Mutations in a minibinder against a Pseudomonas NTF2 fold immunity protein

The target was an NTF2 fold immunity protein domain-containing protein from Pseudomonas.

Target sequence: MSEKAIDDLVIFMNSMKDWEADFCSAQDEADESDIDISTVKQDYAVKLMEILNLHSLDEGINRERLVDLGSTIPVTYDSSRDVVEPENNSESIFIVKQNAGFKSQFRFFMVFRNPDWVIKKKERLDGSGKWVASSL

Starting minibinder: MLKEKAKELIEKNGFSKSKMIAILEFAKKGKYDKEEVEAVLDFLIRYFELEKDEEKYDMVKRYKKRFKKGRLATFELEHLKEVVERM

Predicted structure:
């Protein structure tokens, strides 16, 4: 049973939640002060790169958010809000369902890179019920 | 009902889901008309106001603020596209 893979995915989700919430607040503070946010963006890009390097393969669109930093409202991941389940009893493919708010669904394909499980790719469920590529 | 009225306004104002999705997708590729993206944002603000969906209304208003300062990212444009898909 790959409980380690779920645990590693949840660690990623928690790291991203903290990063995204902090970046969103820093953007709002910069807007109130009417200051250039380039230093804020530089700092948060470094932090994001560290999370993505630790938790994912440098493949596909897994680094797309580094090119153009963004934060959603509400946050994209939240392990207290979201339900994580294996897809069809898979040991390596997990569905993340937001239980409140926008109720997005994501599908994560995990791969083992001893001793940790990391993200190979993420998909989101679109409005027509198809899985489409999604950046982290 | 109010949800049905909001959907009728989308169709009557020439803003189909597919047109809004195309505008947002073009914007993600860096080939956007700033006026078209702003029109989508303004329409969504009105749409969610009419639906009394305070969460999505607040979200789009905050995204418009970022847009006006030149800071609406591709990740947020993708999120807006998902919002339109589910309307």
């Amino acid at each position: 049973m790959s409980e380690k893979a779920i645990d590693d995915l949840v660690i990623f989700m928690n790291s991203m939640k903290d990063w995204e919430a902090d970046f969103c607040s820093a953007q709002d503070e910069a807007d109130e002060s009417d200051i250039d946010i380039s230093t804020v963006k530089q700092d948060y890009a470094v932090k994001l790169m560290e999370i993505l390097n630790l938790h994912s393969l440098d493949e596909g669109i897994n680094r797309e958010r580094l090119v153009d930093l963004g934060s959603t409202i509400p946050v994209t991941y939240d392990s207290s809000r979201d339900v994580v389940e294996p897809e069809n009893n898979s040991e390596s493919i997990f569905i993340v369902k937001q239980n409140a708010g926008f109720k997005s669904q994501f599908r994560f394909f995990m791969v083992f890179r001893n001793p940790d499980w990391v993200i190979k790719k993420k998909e989101r469920l679109d409005g027509s019920g198809k899985w489409v590529a999604s950046s982290l | 009902m109010l949800k049905e009225k909001a959907k009728e306004l989308i169709e009557k104002n020439g803003f189909s889901k597919s047109k809004m999705i195309a505008i947002l997708e073009f914007a993600k590729k860096g080939k956007y008309d700033k006026e078209e993206v702003e029109a989508v944002l303004d329409f969504l603000i009105r749409y969610f106001e009419l639906e009394k969906d305070e969460e999505k209304y607040d979200m789009v208003k905050r995204y418009k603020k970022r847009f006006k300062k030149g800071r609406l990212a591709t990740f947020e444009l993708e999120h807006l596209k998902e919002v339109v898909e589910r309307m």

All structures and binding outcomes described here were computed, not measured.

Step 1. The first mutation was Glu76Asp, in helix 5 of the binder, where glutamate lay against the target's Gly70 and Ser71 and hydrogen-bonded to the Ser71 backbone. It was predicted to yield a looser binder than the starting design, which remained the reference, the design on which mutations were made and judged. Aspartate only grazed those residues, probably because it kept the charge but lacked the reach.

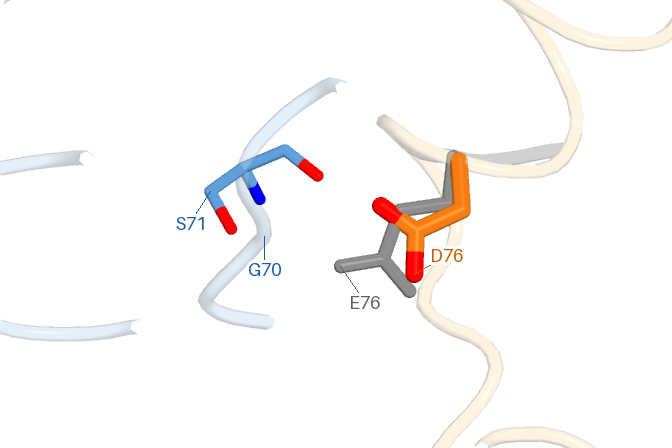
Glu76Asp beside Gly70 and Ser71, with the old side chain gray, the new one orange and target residues blue. Each close-up shows one of several predicted models, with close polar atoms joined by dashes; the text counts only contacts that most of the models share.

Step 2. Phe75Gln replaced a helix 5 ring that rested against the target's Arg65, Thr72, Thr76 and Leu136. The variant was expected to grip the target less firmly and was set aside. Glutamine hydrogen-bonded to Arg65 and Thr76 but lost Leu136, suggesting that polar bonds could not repay the loss of a broad nonpolar surface.

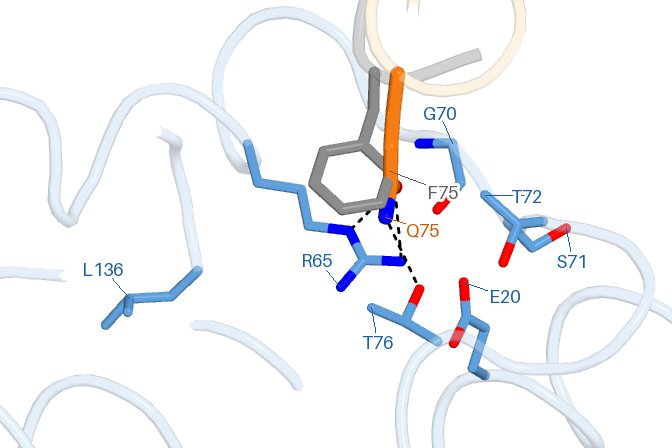
Phe75Gln among target residues including Arg65, Thr72, Thr76 and Leu136.

Step 3. Glu82Arg reversed a charge in helix 5, where glutamate touched the target's Phe102 and Arg124 and hydrogen-bonded to Ser104. It made the design a far poorer predicted binder and was dropped. The new arginine lost these contacts and sat near Arg124, which presumably repelled it. The binder's Arg71 also lost its hold on the target.

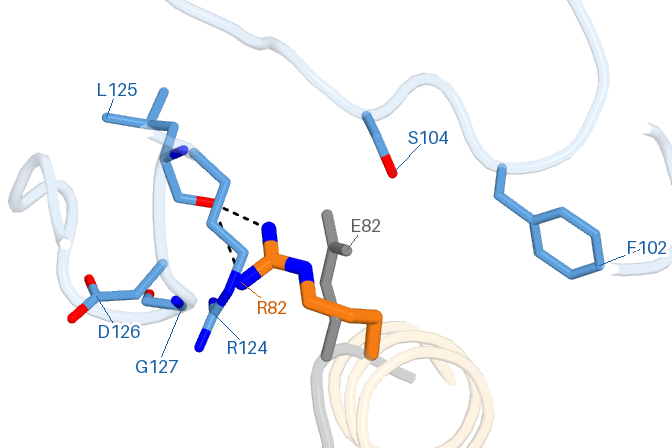
Glu82Arg near the target's Phe102, Ser104 and Arg124.

Step 4. Met59Gly removed a helix 4 side chain that leaned on the target's Ile73. The model expected improved binding, and this variant became the reference. Glycine scarcely reached Ile73, but the binder's Phe48 now met the target's Phe102, and its Glu55 touched Pro74 and hydrogen-bonded to the Gly101 backbone. Although the binder's Glu82 and Arg86 lost contact with Phe102, shedding bulk may have let helix 4 settle more favorably.

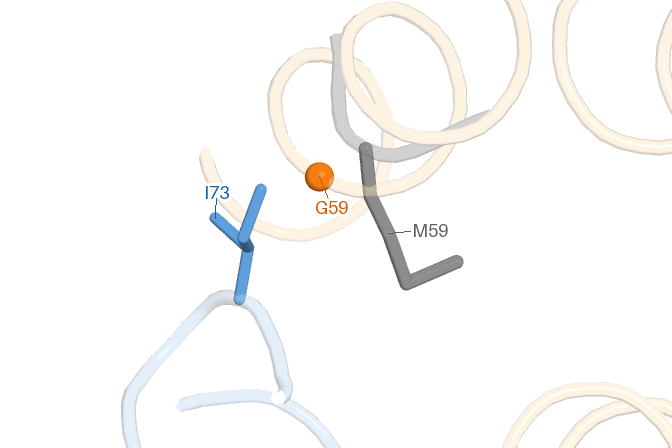
Met59Gly beside the target's Ile73.

Step 5. Glu78Ile altered a helix 5 residue that formed a salt bridge with the target's Arg124. By prediction, it probably bound worse than the reference, and it was not kept. Isoleucine still touched Arg124 but could not pair with its charge, the likely cause of the loss.

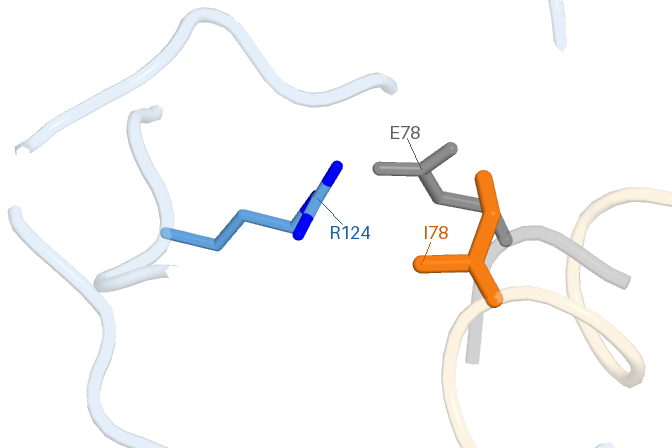
Glu78Ile beside the target's Arg124.

Step 6. Glu85Leu changed another helix 5 partner of the target's Arg124, one that also hydrogen-bonded to the Gly127 backbone. The modelled interaction lost much strength, and the reference stood. Leucine merely rested against Gly127. The binder's Glu82 took up a salt bridge with Arg124 while losing its bond to Ser104, which apparently did not compensate.

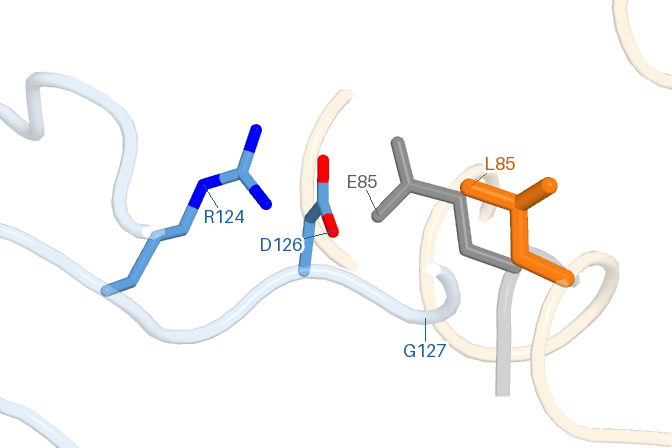
Glu85Leu near the target's Arg124, Asp126 and Gly127.

Step 7. Phe75Gly deleted the ring that, in the current reference, touched the target's Arg65, Gly70, Thr72, Thr76 and Leu136. It yielded a much looser predicted binder and was discarded. Glycine made no lasting contact, so the site was presumably left unfilled, a costlier change than the earlier glutamine.

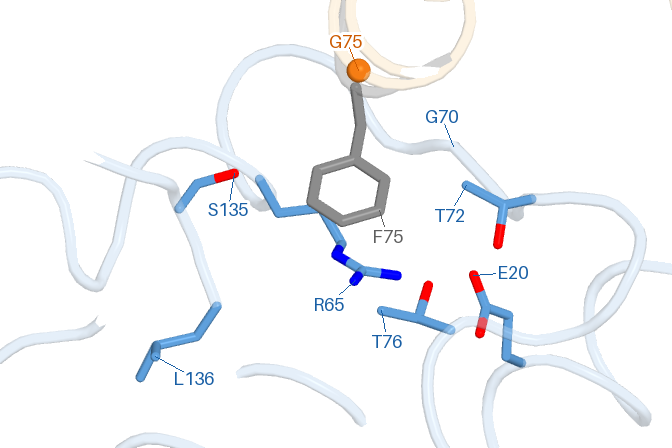
Phe75Gly among target residues including Arg65, Gly70, Thr72, Thr76 and Leu136.

Step 8. Arg62Gln + Arg71Met replaced two binder arginines. Arg62, in helix 4, paired with the target's Asp28 and touched Ile73; Arg71, in the following loop, paired with Asp31 and touched Ile37. The variant was computed to grip about as firmly as the reference, which was retained. Gln62 still touched Ile73, and Met71 lay against the target's Gln27. Both salt bridges were gone, so they seemed dispensable in this combination, perhaps because exposed ion pairs gain little over solvation by water.

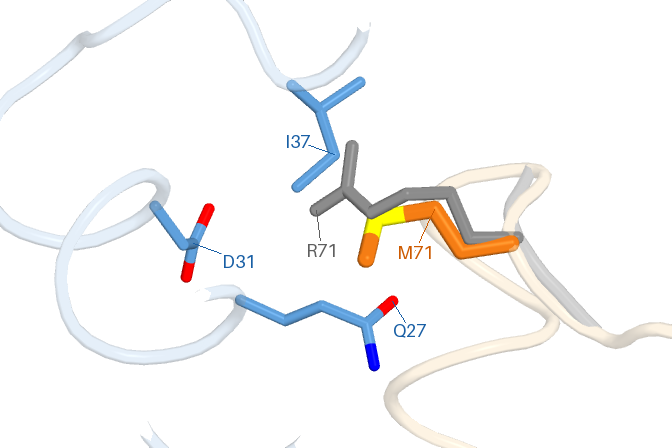
Arg71Met near the target's Gln27, Asp31 and Ile37.

Step 9. Glu55Ile changed the helix 4 residue that touched the target's Pro74 and Gly101 and hydrogen-bonded to the Gly101 backbone. It made the design a far poorer predicted binder and was rejected. Isoleucine kept only Pro74. Its hydrocarbon side chain could not accept a hydrogen bond, which suggested that the link to Gly101 mattered.

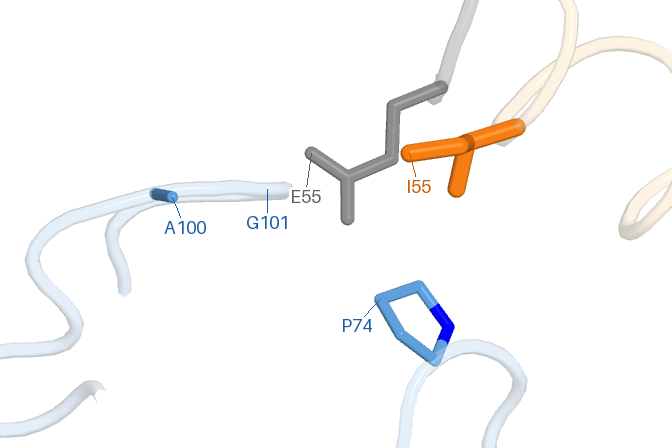
Glu55Ile near the target's Pro74, Ala100 and Gly101.

Step 10. Lys56Arg enlarged a helix 4 side chain lying against the target's Phe102. The model expected sharply diminished binding, and lysine stayed. Arginine kept the Phe102 contact and added a hydrogen bond to the Gly101 backbone, so the contacts did not explain the loss.

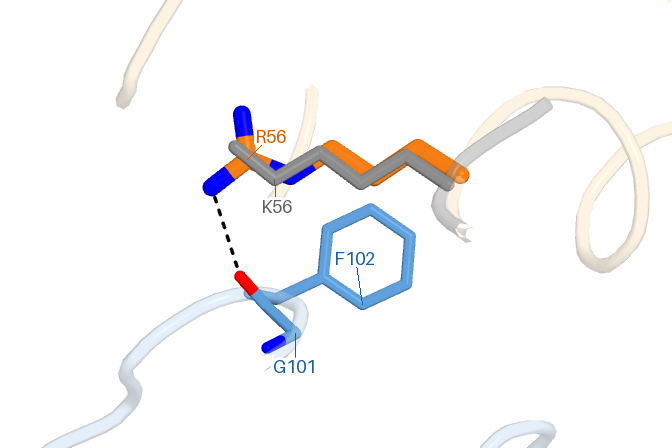
Lys56Arg beside the target's Gly101 and Phe102.

Step 11. Glu82Pro replaced the helix 5 glutamate that hydrogen-bonded to the target's Ser104 and touched Arg124. According to the prediction, it probably bound far worse, and it was dropped. Proline still touched Arg124 but, like arginine earlier, lost the Ser104 bond and the negative charge. Having no backbone amide hydrogen, it may also have strained the helix.

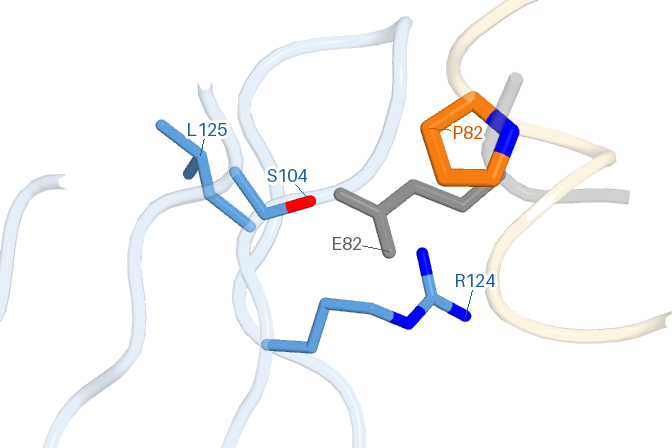
Glu82Pro near the target's Ser104, Arg124 and Leu125.

Step 12. Arg66Lys altered a helix 4 residue that hydrogen-bonded to the side chain and backbone of the target's Ser71 and lay against Ile73. The computed interaction lost strength against the reference, which stood. Lysine only brushed the target's Gln27 and Ser71, and the binder's Tyr63 lost its bond to the Ile73 backbone. Positive charge alone apparently could not replace the branched hydrogen-bonding tip of arginine.

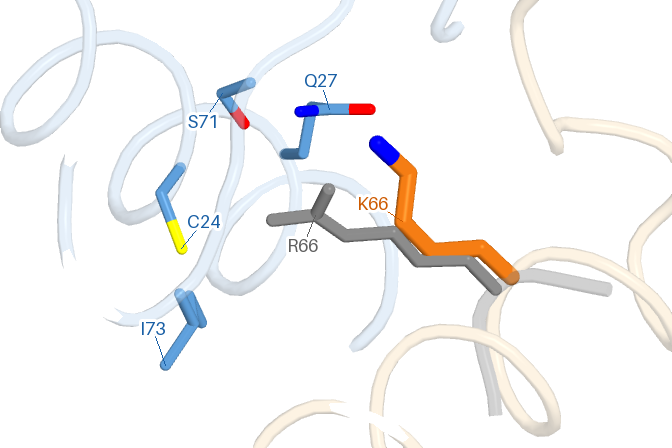
Arg66Lys near the target's Gln27, Ser71 and Ile73.

Step 13. Arg66Tyr put an aromatic ring in place of the same partner of the target's Ser71 and Ile73. It was predicted to yield a looser binder and was set aside. Tyrosine rested against the target's Gln27 instead. As with lysine, the missing bonds to Ser71 were the likely cause.

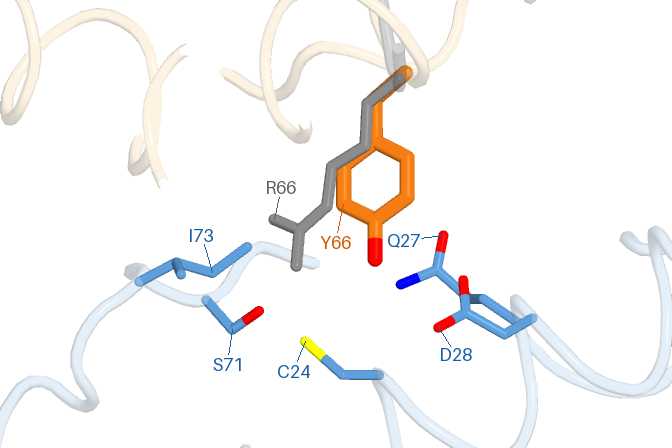
Arg66Tyr near target residues including Gln27, Ser71 and Ile73.

Step 14. Lys69Arg changed a helix 4 residue that touched the target's Asp31. The variant was expected to grip about as firmly as the reference and was not adopted. Arginine formed salt bridges with the target's Asp28 and Asp31 and touched Gln27, while the binder's Tyr63 lost its packing against Ile73. As in step 8, ion pairs with these aspartates seemed to count for little.

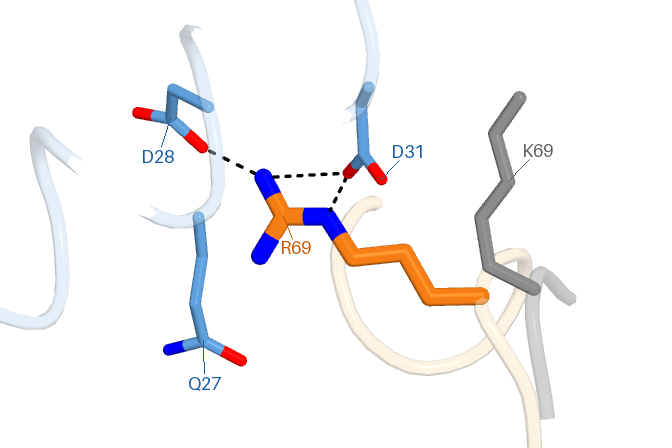
Lys69Arg near the target's Gln27, Asp28 and Asp31.

Step 15. Arg71Val shortened the loop residue that paired with the target's Asp31 and touched Ile37. It made the design a far poorer predicted binder and was discarded. The complex could not be modelled reliably, leaving the new contacts and the cause uncertain. Since methionine had been tolerated alongside Arg62Gln, valine's short, branched shape was a likelier culprit than its lack of charge.

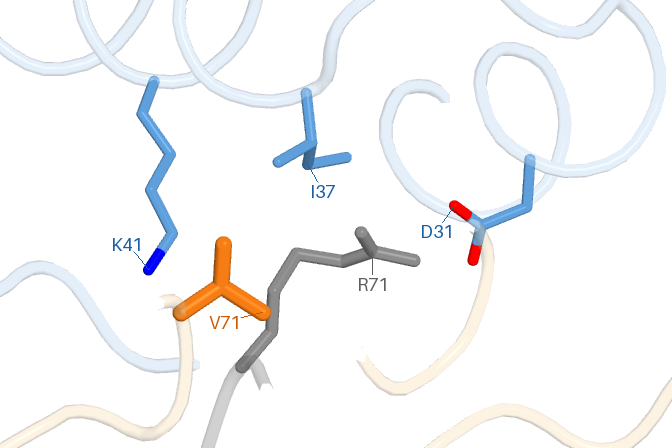
Arg71Val near the target's Asp31, Ile37 and Lys41.

Step 16. Phe75Val put a small nonpolar residue in place of the ring that spanned the target's Arg65, Gly70, Thr72, Thr76 and Leu136. The model expected diminished binding, and phenylalanine stayed. Valine reached only Gly70. Together with glutamine and glycine, this suggested that the site needed both size and nonpolar character.

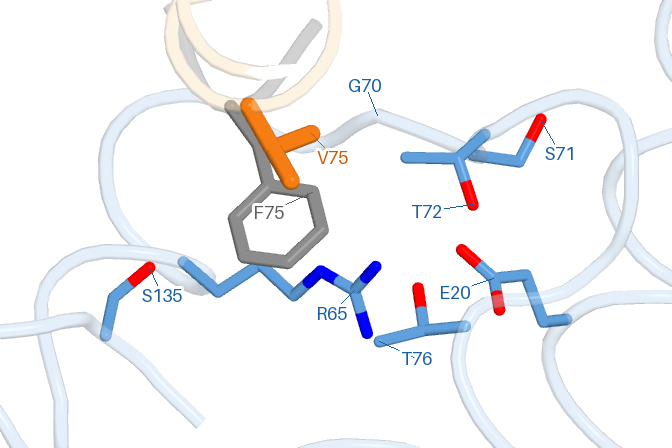
Phe75Val among target residues including Arg65, Gly70, Thr72 and Thr76.

Step 17. Lys56Ala + Arg71Gln changed the helix 4 contact with the target's Phe102 and the loop contact with Asp31 and Ile37. By prediction, the pair probably bound far worse, and neither was kept. Ala56 still touched Phe102 and Gln71 still touched Ile37, but the Asp31 salt bridge vanished, as did the packing of the binder's Glu55 against Gly101. The loss could not be assigned to either mutation alone.

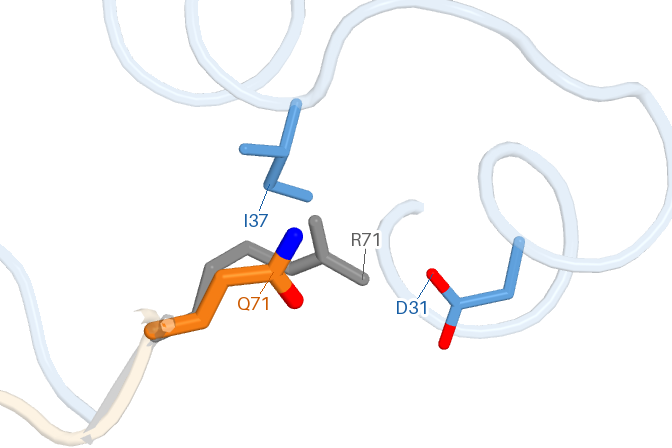
Arg71Gln near the target's Asp31 and Ile37.

Step 18. Tyr32Met + Val83Ile combined a binder loop position that made no persistent target contact with a helix 5 position against the target's Phe102. The modelled interaction gained strength, and the variant became the reference. Met32 likewise stayed clear of the target, while Ile83 kept the Phe102 contact. The larger isoleucine may have fitted the ring more snugly, but neither mutation was tried alone.

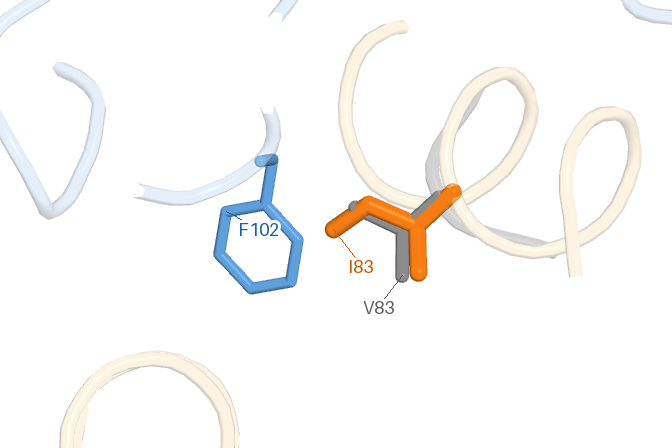
Val83Ile beside the target's Phe102.

Step 19. Glu78Gln neutralized the helix 5 glutamate that formed a salt bridge with the target's Arg124. It was predicted to yield a looser binder and was not kept. Glutamine made only fleeting contact with Arg124, and the binder's Glu82 again traded its Ser104 bond for a salt bridge there. With similar size retained, the result pointed to charge as what both glutamine and isoleucine lacked.

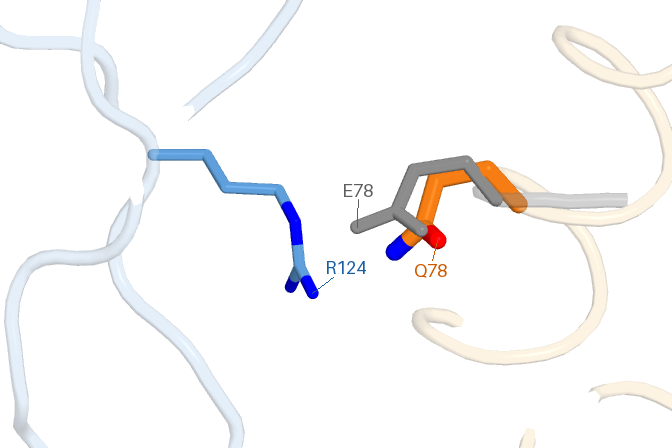
Glu78Gln beside the target's Arg124.

The best design was that of step 18, carrying Tyr32Met + Met59Gly + Val83Ile. Its interface was modelled with confidence, and it was predicted to bind far better than the starting design.

Final sequence: MLKEKAKELIEKNGFSKSKMIAILEFAKKGKMDKEEVEAVLDFLIRYFELEKDEEKYDGVKRYKKRFKKGRLATFELEHLKEIVERM

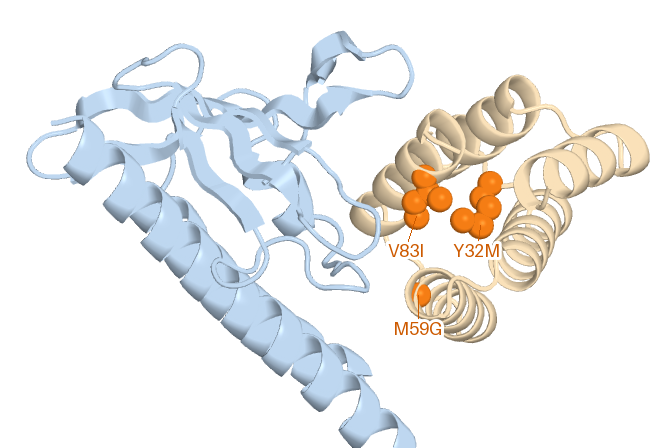
The final complex, with the target pale blue, the binder pale orange and the side chains that differ from the start shown as orange spheres.

The predictions favored a binder with a large aromatic side chain at position 75, against the target's Arg65, Thr72, Thr76 and Leu136, and glutamates at 78, 82 and 85, facing the target's Arg124 and nearby Ser104 and Gly127. They also favored side chains able to hydrogen-bond to the target's loops: Glu76 and Arg66 to Ser71, and Glu55 to Gly101. Around the target's Phe102, the preferred design had Lys56 and Ile83, the latter introduced only together with Met32, while glycine was favored over methionine at binder position 59.

The changes to avoid, by these predictions, were shrinking Phe75, removing or reversing the negative charges near the target's Arg124, placing proline at 82 or valine at 71, and making the seemingly conservative swaps Glu76Asp, Arg66Lys and Lys56Arg. Additional salt bridges to the target's Asp28 and Asp31 brought no predicted gain.